The binder covers a strand face, the neighbouring loops and a long helix of its target, a HicB-like antitoxin domain-containing protein from a toxin-antitoxin system. All structures and binding outcomes here are computed, and none comes from an assay.

Target: MAKYTIILEPNDPQEGYTIRVPALPGCVTYGRTKKEALARAKEAIEGFIEGLEKAGEPVPEEITPVEMDTVTV

Starting antibody Fv: VH: EVQLLESGGGLVQPGGSLRLSCAASGFTSSPSLLTWVRQAPGKGLEWVSSIDTLDDTPYYADSVKGRFTISRDNSKNTLYLQMNSLRAEDTAVYYCAKGNAGGFFFGGFGLWGRGTLVTVSS VL: DIQMTQSPSSLSASVGDRVTITCRASQSIYGALNWYQQKPGKAPKLLIYAAKRLQSGVPSRFSGSGSGTDFTLTISSLQPEDFATYYCQQYDTVLLTFGQGTKLEIK

Backbone model:
Amino acid sequence: MAKYTIILEPNDPQEGYTIRVPALPGCVTYGRTKKEALARAKEAIEGFIEGLEKAGEPVPEEITPVEMDTVTV
Amino acid sequence: EVQLLESGGGLVQPGGSLRLSCAASGFTSSPSLLTWVRQAPGKGLEWVSSIDTLDDTPYYADSVKGRFTISRDNSKNTLYLQMNSLRAEDTAVYYCAKGNAGGFFFGGFGLWGRGTLVTVSS
Amino acid sequence: DIQMTQSPSSLSASVGDRVTITCRASQSIYGALNWYQQKPGKAPKLLIYAAKRLQSGVPSRFSGSGSGTDFTLTISSLQPEDFATYYCQQYDTVLLTFGQGTKLEIK
């Protein structure tokens, strides 16, 4: 099965986390905890992909690995 | 087919309270983001509040936080907005709206009610 | 809050014209953008979600494009029923925001 990188961002000033999927722009979900957020991300990605398939659109894949880094300013 | 119908609007004095209701006809079994959006006369759309139907987590715009409370009664398929400490700037048509089904990715409000008018005036 | 700025505020066009409306976010919203159409006295109608995905039942003359901060709604051949106000709306955060609207008048 395909893998998709997700980004978890703490909500502010609300509680919980927002999840984005870089390879699927517009695929967004939320979770109160990290564990819940991961479970919701799987369901959100599956629903997003199903919508693309029903519309006859290609399903994006993560071709280039996503990298995380920091820069001191 | 699911339809949304708002009620509870009316004329109220500043500092007063109203409770809006949004009745959903039809069955909804998927997690969704139920939402209130308002529109002042001649103005644009403004998001007011949303509630996550999976865990009932509420979210509020800064302009209404502390004064408005969103809630729902799942047994009656009804969304509520309790509005306290009303101000003139709260005058608007209030719409309820429902996000698309199919997992909890938020892909727009596909279902809207007809709106209910709230007028806050002396 | 993420501010959404639409351009132009209003425009007039003739039937058959190609019309472009833009929306700019104050920070990246990636692809988390919706477009709505609202006719006077009516509730908004969803046209486009996820920046470029056409809602079921919406005519194919409507299309969306863009990512990051700059987004565009295009009507490829304007029809008389397209007279309306158009709104963009971001959902990249739980604190949702709309653009101020673009009023489209048909000559």

H: and L: mark the binder's heavy and light chains, and residues without a prefix belong to the target. Numbering is sequential along each chain. The baseline is the best design so far.

## Trial 1: H:Ala101

How does glycine in place of H:Ala101 rank against the baseline?

Level with it in predicted binding. Neither residue makes a lasting target contact from this CDR-H3 position, so the lost methyl group probably contributes little. The starting design stays.

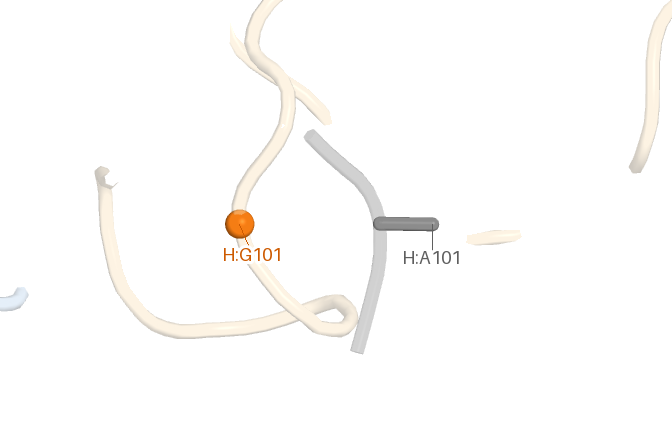
Glycine in place of H:Ala101, with the old binder overlaid on the new pose, old residue gray and new orange; target residues, blue in close-ups, are too distant to appear. These views use one predicted model apiece and draw its polar contacts as dashes; the text goes by what most predictions agree on, which may be fewer bonds.

## Trial 2: H:Gly103, L:Tyr91 and L:Leu95

Would phenylalanine in place of H:Gly103, histidine in place of L:Tyr91 and proline in place of L:Leu95 give me a better binder?

No, a far worse one is predicted, with no reliable placement on the target. In the baseline, L:Tyr91 of CDR-L3 rests against Gly26 and Val28 and hydrogen-bonds to the Gly26 backbone. L:Leu95 meets Gln14, and H:Gly103 grazes Glu43. A shorter ring, a constrained backbone or added bulk could each spoil the fit, and all are discarded.

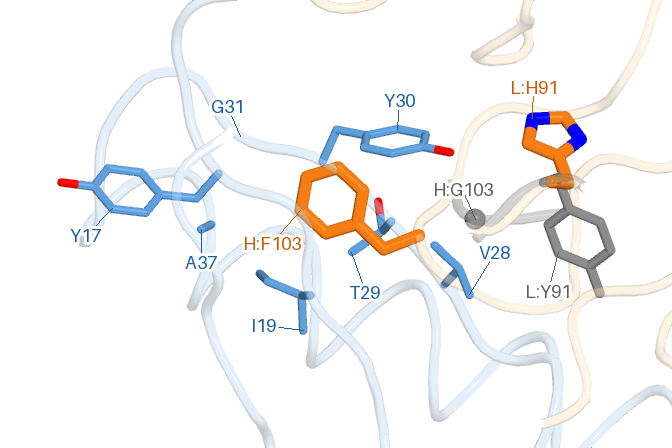
Histidine in place of L:Tyr91 and phenylalanine in place of H:Gly103, overlaid on the earlier pose near Val28, Thr29 and Tyr30.

## Trial 3: H:Phe104, L:Tyr91 and L:Asp92

Do methionine in place of H:Phe104, leucine in place of L:Tyr91 and phenylalanine in place of L:Asp92 leave affinity intact?

No, predicted affinity drops steeply, and the bound arrangement becomes uncertain. H:Phe104 only brushes Val28 and Ala44, so the light chain seems to have more to lose. Leucine lacks the tyrosine's hydroxyl, and phenylalanine cannot keep the aspartate's salt bridge to Arg20. The baseline stands.

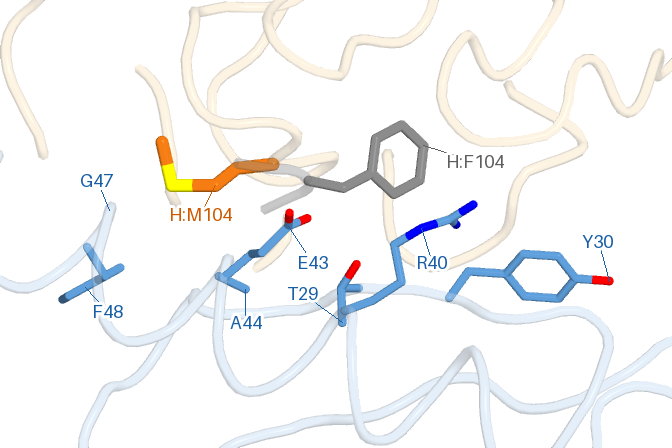
Methionine in place of H:Phe104, with Thr29, Arg40, Ala44 and Phe48.

## Trial 4: H:Leu54, H:Thr57 and H:Phe104

May I ask whether tryptophan in place of H:Leu54, tyrosine in place of H:Thr57 and glycine in place of H:Phe104 loosen the binder's hold?

No, the modelled hold becomes firmer. In CDR-H2, leucine lies against Arg40, whereas the broader tryptophan spans Glu36, Ala39 and Arg40 along the helix. H:Tyr57 trades threonine's hydrogen bond to Arg32 for packing against it, and H:Gly104 remains in light contact. Aromatic faces suit arginine's flat end and long stem, which may explain the gain, though no substitution is tested alone. All three enter the baseline.

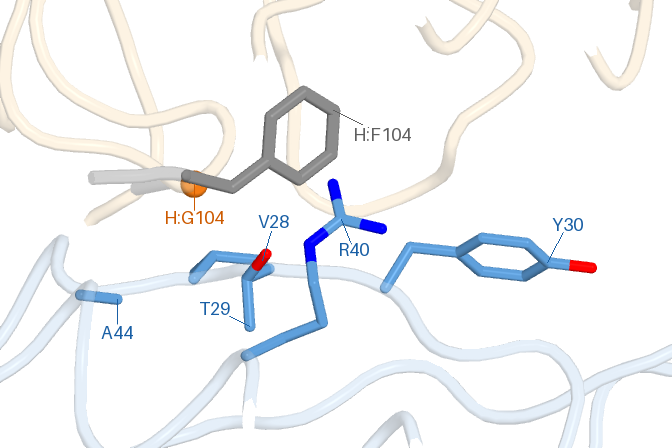
Glycine in place of H:Phe104, with Val28, Thr29 and Ala44.

## Trial 5: L:Tyr30 and L:Tyr91

What do phenylalanine in place of L:Tyr30 and tryptophan in place of L:Tyr91 do to the strength of the complex?

They are predicted to weaken it greatly, leaving no trustworthy bound structure. L:Tyr30 normally leans on Arg20, and phenylalanine retains its ring. The likelier trouble is tryptophan, which may be too large for the site at Gly26 and Val28. Both tyrosines stay.

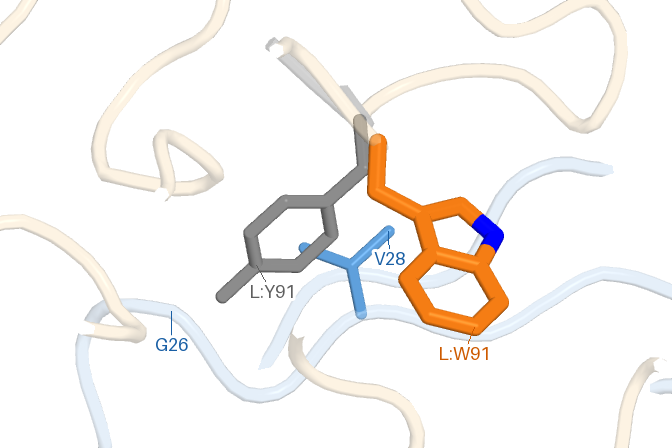
Tryptophan in place of L:Tyr91, beside Gly26 and Val28.

## Trial 6: H:Trp54 and H:Tyr57

Where does a variant with leucine in place of H:Trp54 and aspartate in place of H:Tyr57 rank?

Far below the baseline in computed binding. Leucine keeps Arg40 but gives up Glu36 and Ala39. H:Asp57 forms a salt bridge with Arg32, and H:Asp55 gains one with Arg40. These apparently cannot repay the lost aromatic surface, or perhaps the cost of another charge in an already acidic loop. The aromatics are retained.

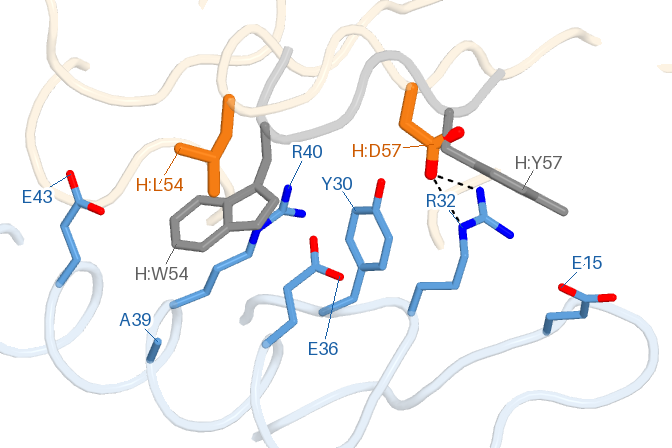
Leucine in place of H:Trp54 and aspartate in place of H:Tyr57, with Arg32, Glu36, Ala39 and Arg40.

## Trial 7: H:Ser30 and H:Phe106

Would ordering glutamate in place of H:Ser30 and leucine in place of H:Phe106 get me a better binder?

No, an equivalent one is expected. H:30 has no stable target contact either way. Where H:Phe106 skims Gly26 and Val28, leucine sits against Tyr30 and makes a backbone-to-backbone hydrogen bond with Val28. These contacts bring no evident gain, and the baseline is unchanged.

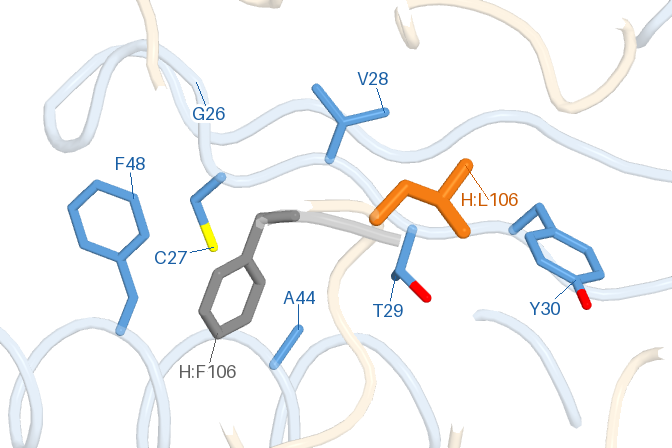
Leucine in place of H:Phe106, with Gly26, Val28 and Tyr30.

## Trial 8: H:Gly103

Does leucine in place of H:Gly103 preserve affinity?

Yes, predicted affinity is intact. A faint contact with Glu43 gives way to one with Gly47, and H:Trp54 loses touch with Ala39. There seems to be room for a side chain here but little for it to grip, so glycine remains.

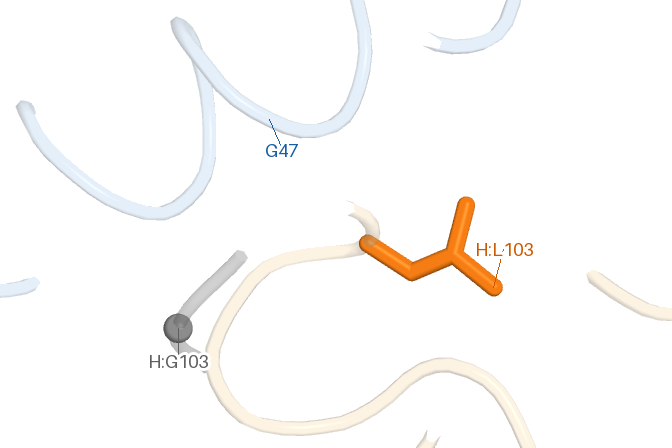
Leucine in place of H:Gly103 near Gly47, with the old binder overlaid on the new pose.

## Trial 9: H:Asp55

Does glycine in place of H:Asp55 reduce how well the binder holds on?

Yes, the computed hold is much reduced. The salt bridge from H:Asp55 to Arg32 disappears, as do the bridge from H:Asp52 to Arg40 and the packing of H:Trp54 on Ala39. Escaping the like charge of Glu36 does not compensate, nor do new contacts elsewhere with Glu15 and Arg20. The aspartate, which is kept, probably helps organize CDR-H2 as well as supplying charge.

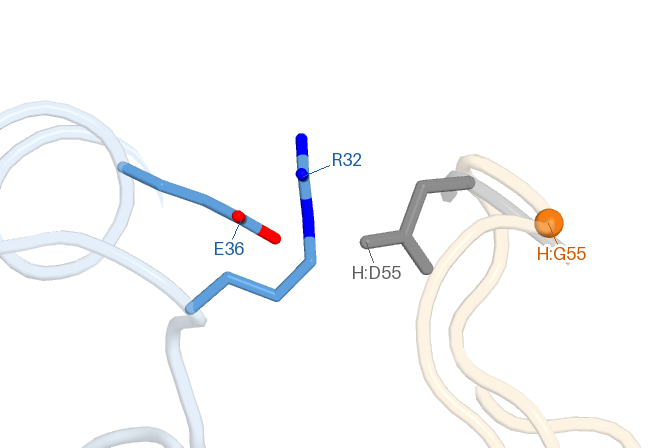
Glycine in place of H:Asp55, with Arg32 and Glu36.

## Trial 10: H:Phe105 and L:Ala50

How do methionine in place of H:Phe105 and aspartate in place of L:Ala50 affect the strength of the complex?

They weaken it severely in the prediction, which finds no dependable binding position. H:Phe105 has only glancing contact with Val28 and Thr29, while L:Ala50 of CDR-L2 nestles against Gly26 and Phe48. Burying a carboxylate in that nonpolar spot is a plausible cause. Neither substitution is kept.

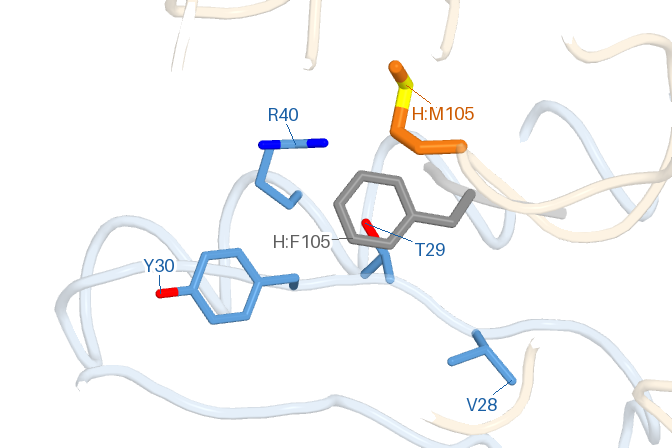
Methionine in place of H:Phe105, with Val28, Thr29, Tyr30 and Arg40.

## Trial 11: H:Phe106 and L:Asp92

How should I rank threonine in place of H:Phe106 together with glutamate in place of L:Asp92?

Level with the baseline in modelled binding. Threonine contacts Cys27 and Phe48 and hydrogen-bonds to the Val28 backbone. The longer L:Glu92 loses the Arg20 salt bridge and approaches the similarly charged Glu9, while L:Tyr30 gains a hydrogen bond to Arg20. Gains and losses may cancel, and the baseline stays.

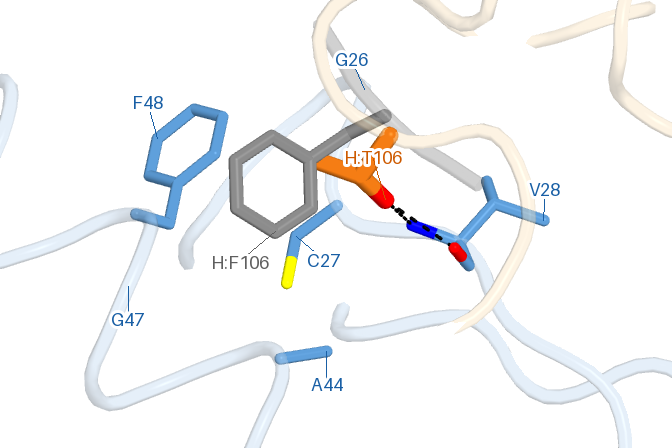
Threonine in place of H:Phe106, with Cys27, Val28 and Phe48.

## Trial 12: L:Val94

Would proline in place of L:Val94 give me a better binder than I have now?

Yes, a better binder is predicted. Valine makes no persistent contact in the baseline, whereas proline settles against Asn11 and Tyr30. The heavy chain also gains contacts: H:Asp52 pairs with Arg32, H:Tyr57 hydrogen-bonds to Gln14, and H:Tyr59 lies against Gln14. Proline's ring restricts the backbone and may steady CDR-L3 in a shape that seats both chains. It joins the baseline.

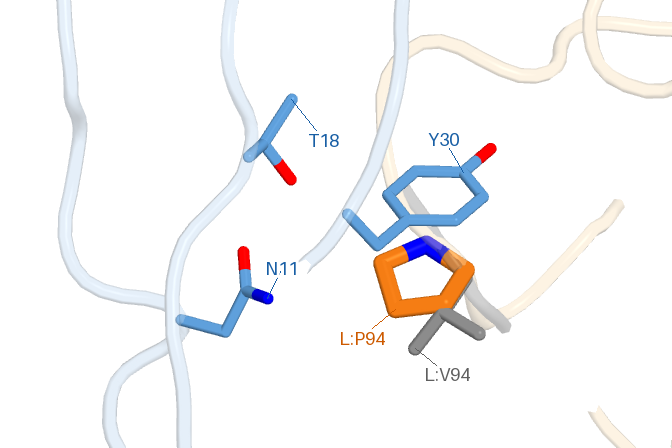
Proline in place of L:Val94, with Asn11, Thr18 and Tyr30.

## Trial 13: L:Pro94

Does arginine in place of L:Pro94 leave affinity intact?

No, computed affinity drops. Arginine still meets Asn11 and Tyr30 and adds a hydrogen bond to Tyr30, and the H:Gly103 backbone gains one to Thr29. However, the heavy-chain contacts that arrive with proline are lost, suggesting that loop shape matters more than local bonding. Proline stays.

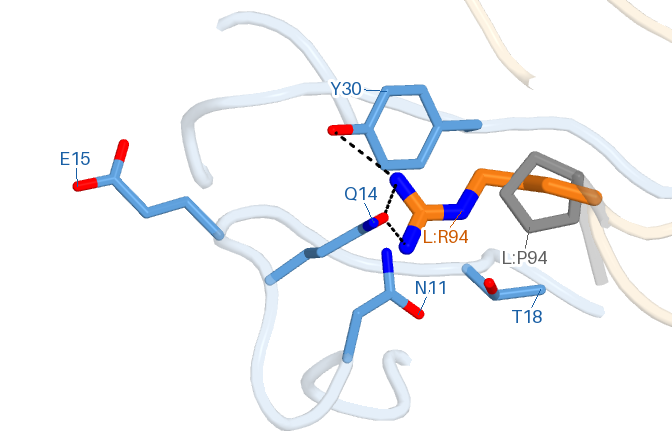
Arginine in place of L:Pro94, with Asn11, Gln14 and Tyr30.

## Trial 14: H:Phe106 and H:Gly110

If I may ask, do glutamate in place of H:Phe106 and aspartate in place of H:Gly110 reduce the binder's hold?

No, the predicted hold becomes firmer. Phenylalanine rests on Tyr30 in this baseline, while glutamate hydrogen-bonds to Thr29 and forms a salt bridge with Arg40. That pairing, unavailable to leucine or threonine, plausibly outweighs H:Asp52 coming near Glu36. H:110 has no settled contact before or after, though an indirect effect is possible. Both substitutions are carried forward.

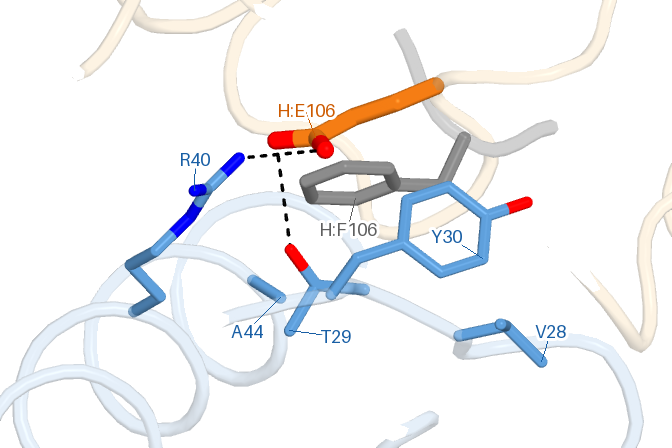
Glutamate in place of H:Phe106, with Thr29, Tyr30 and Arg40.

## Trial 15: H:Pro58, H:Phe105 and L:Thr93

What do threonine in place of H:Pro58, methionine in place of H:Phe105 and glutamine in place of L:Thr93 do to the strength of the complex?

Nothing notable is predicted, so the baseline stands. These positions touch the target lightly at most. Gln14 loses its contacts with H:Tyr57 and H:Tyr59 but gains L:Leu95. Tolerance of H:Met105 here points further toward L:Asp50 as the problem in trial 10.

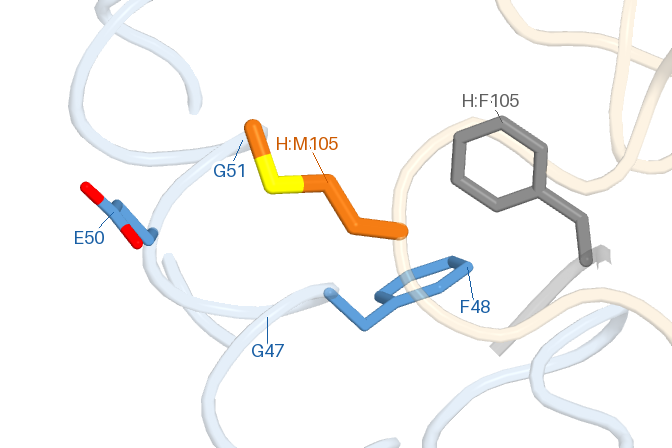
Methionine in place of H:Phe105 near Gly47, Phe48 and Gly51, with the old binder overlaid on the new pose.

## The resulting design

The best design comes from trial 14 and is predicted to bind far better than the start. It carries H:Trp54, H:Tyr57, H:Gly104, H:Glu106, H:Asp110 and L:Pro94.

Its sequence: VH: EVQLLESGGGLVQPGGSLRLSCAASGFTSSPSLLTWVRQAPGKGLEWVSSIDTWDDYPYYADSVKGRFTISRDNSKNTLYLQMNSLRAEDTAVYYCAKGNAGGGFEGGFDLWGRGTLVTVSS VL: DIQMTQSPSSLSASVGDRVTITCRASQSIYGALNWYQQKPGKAPKLLIYAAKRLQSGVPSRFSGSGSGTDFTLTISSLQPEDFATYYCQQYDTPLLTFGQGTKLEIK

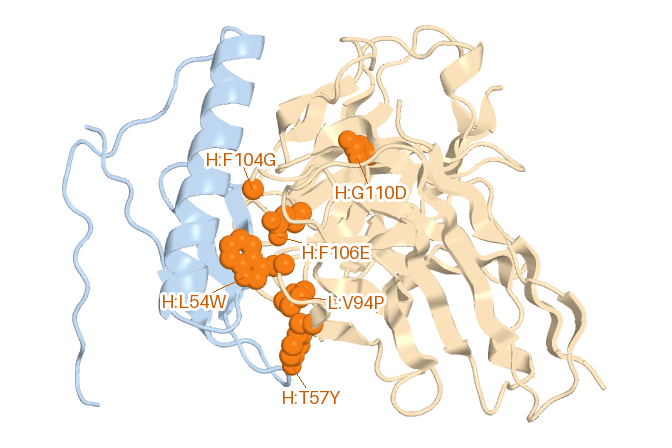
The whole final complex, with the target pale blue, the binder pale orange and side chains that differ from the start as orange spheres.

## What does this target want from a binder?

The predictions favor acids and aromatics together around Arg32 and Arg40. H:Asp52, H:Asp55 and H:Glu106 supply salt bridges, while H:Trp54 and H:Tyr57 supply broad packing surfaces. Nearby, H:Gly104 bonds backbone to backbone with Val28.

On the light chain, they favor tyrosine at L:91 against Gly26 and Val28, a small nonpolar residue at L:50, and proline at L:94. L:Asp92 pairs with Arg20, and the untested L:Arg53 with Glu57.

They disfavor stripping the side chain from H:Asp55, giving up the CDR-H2 aromatics together, and placing arginine at L:94. Replacing L:Tyr91 or putting an acid at L:50 also looks costly, although that evidence comes only from combined substitutions.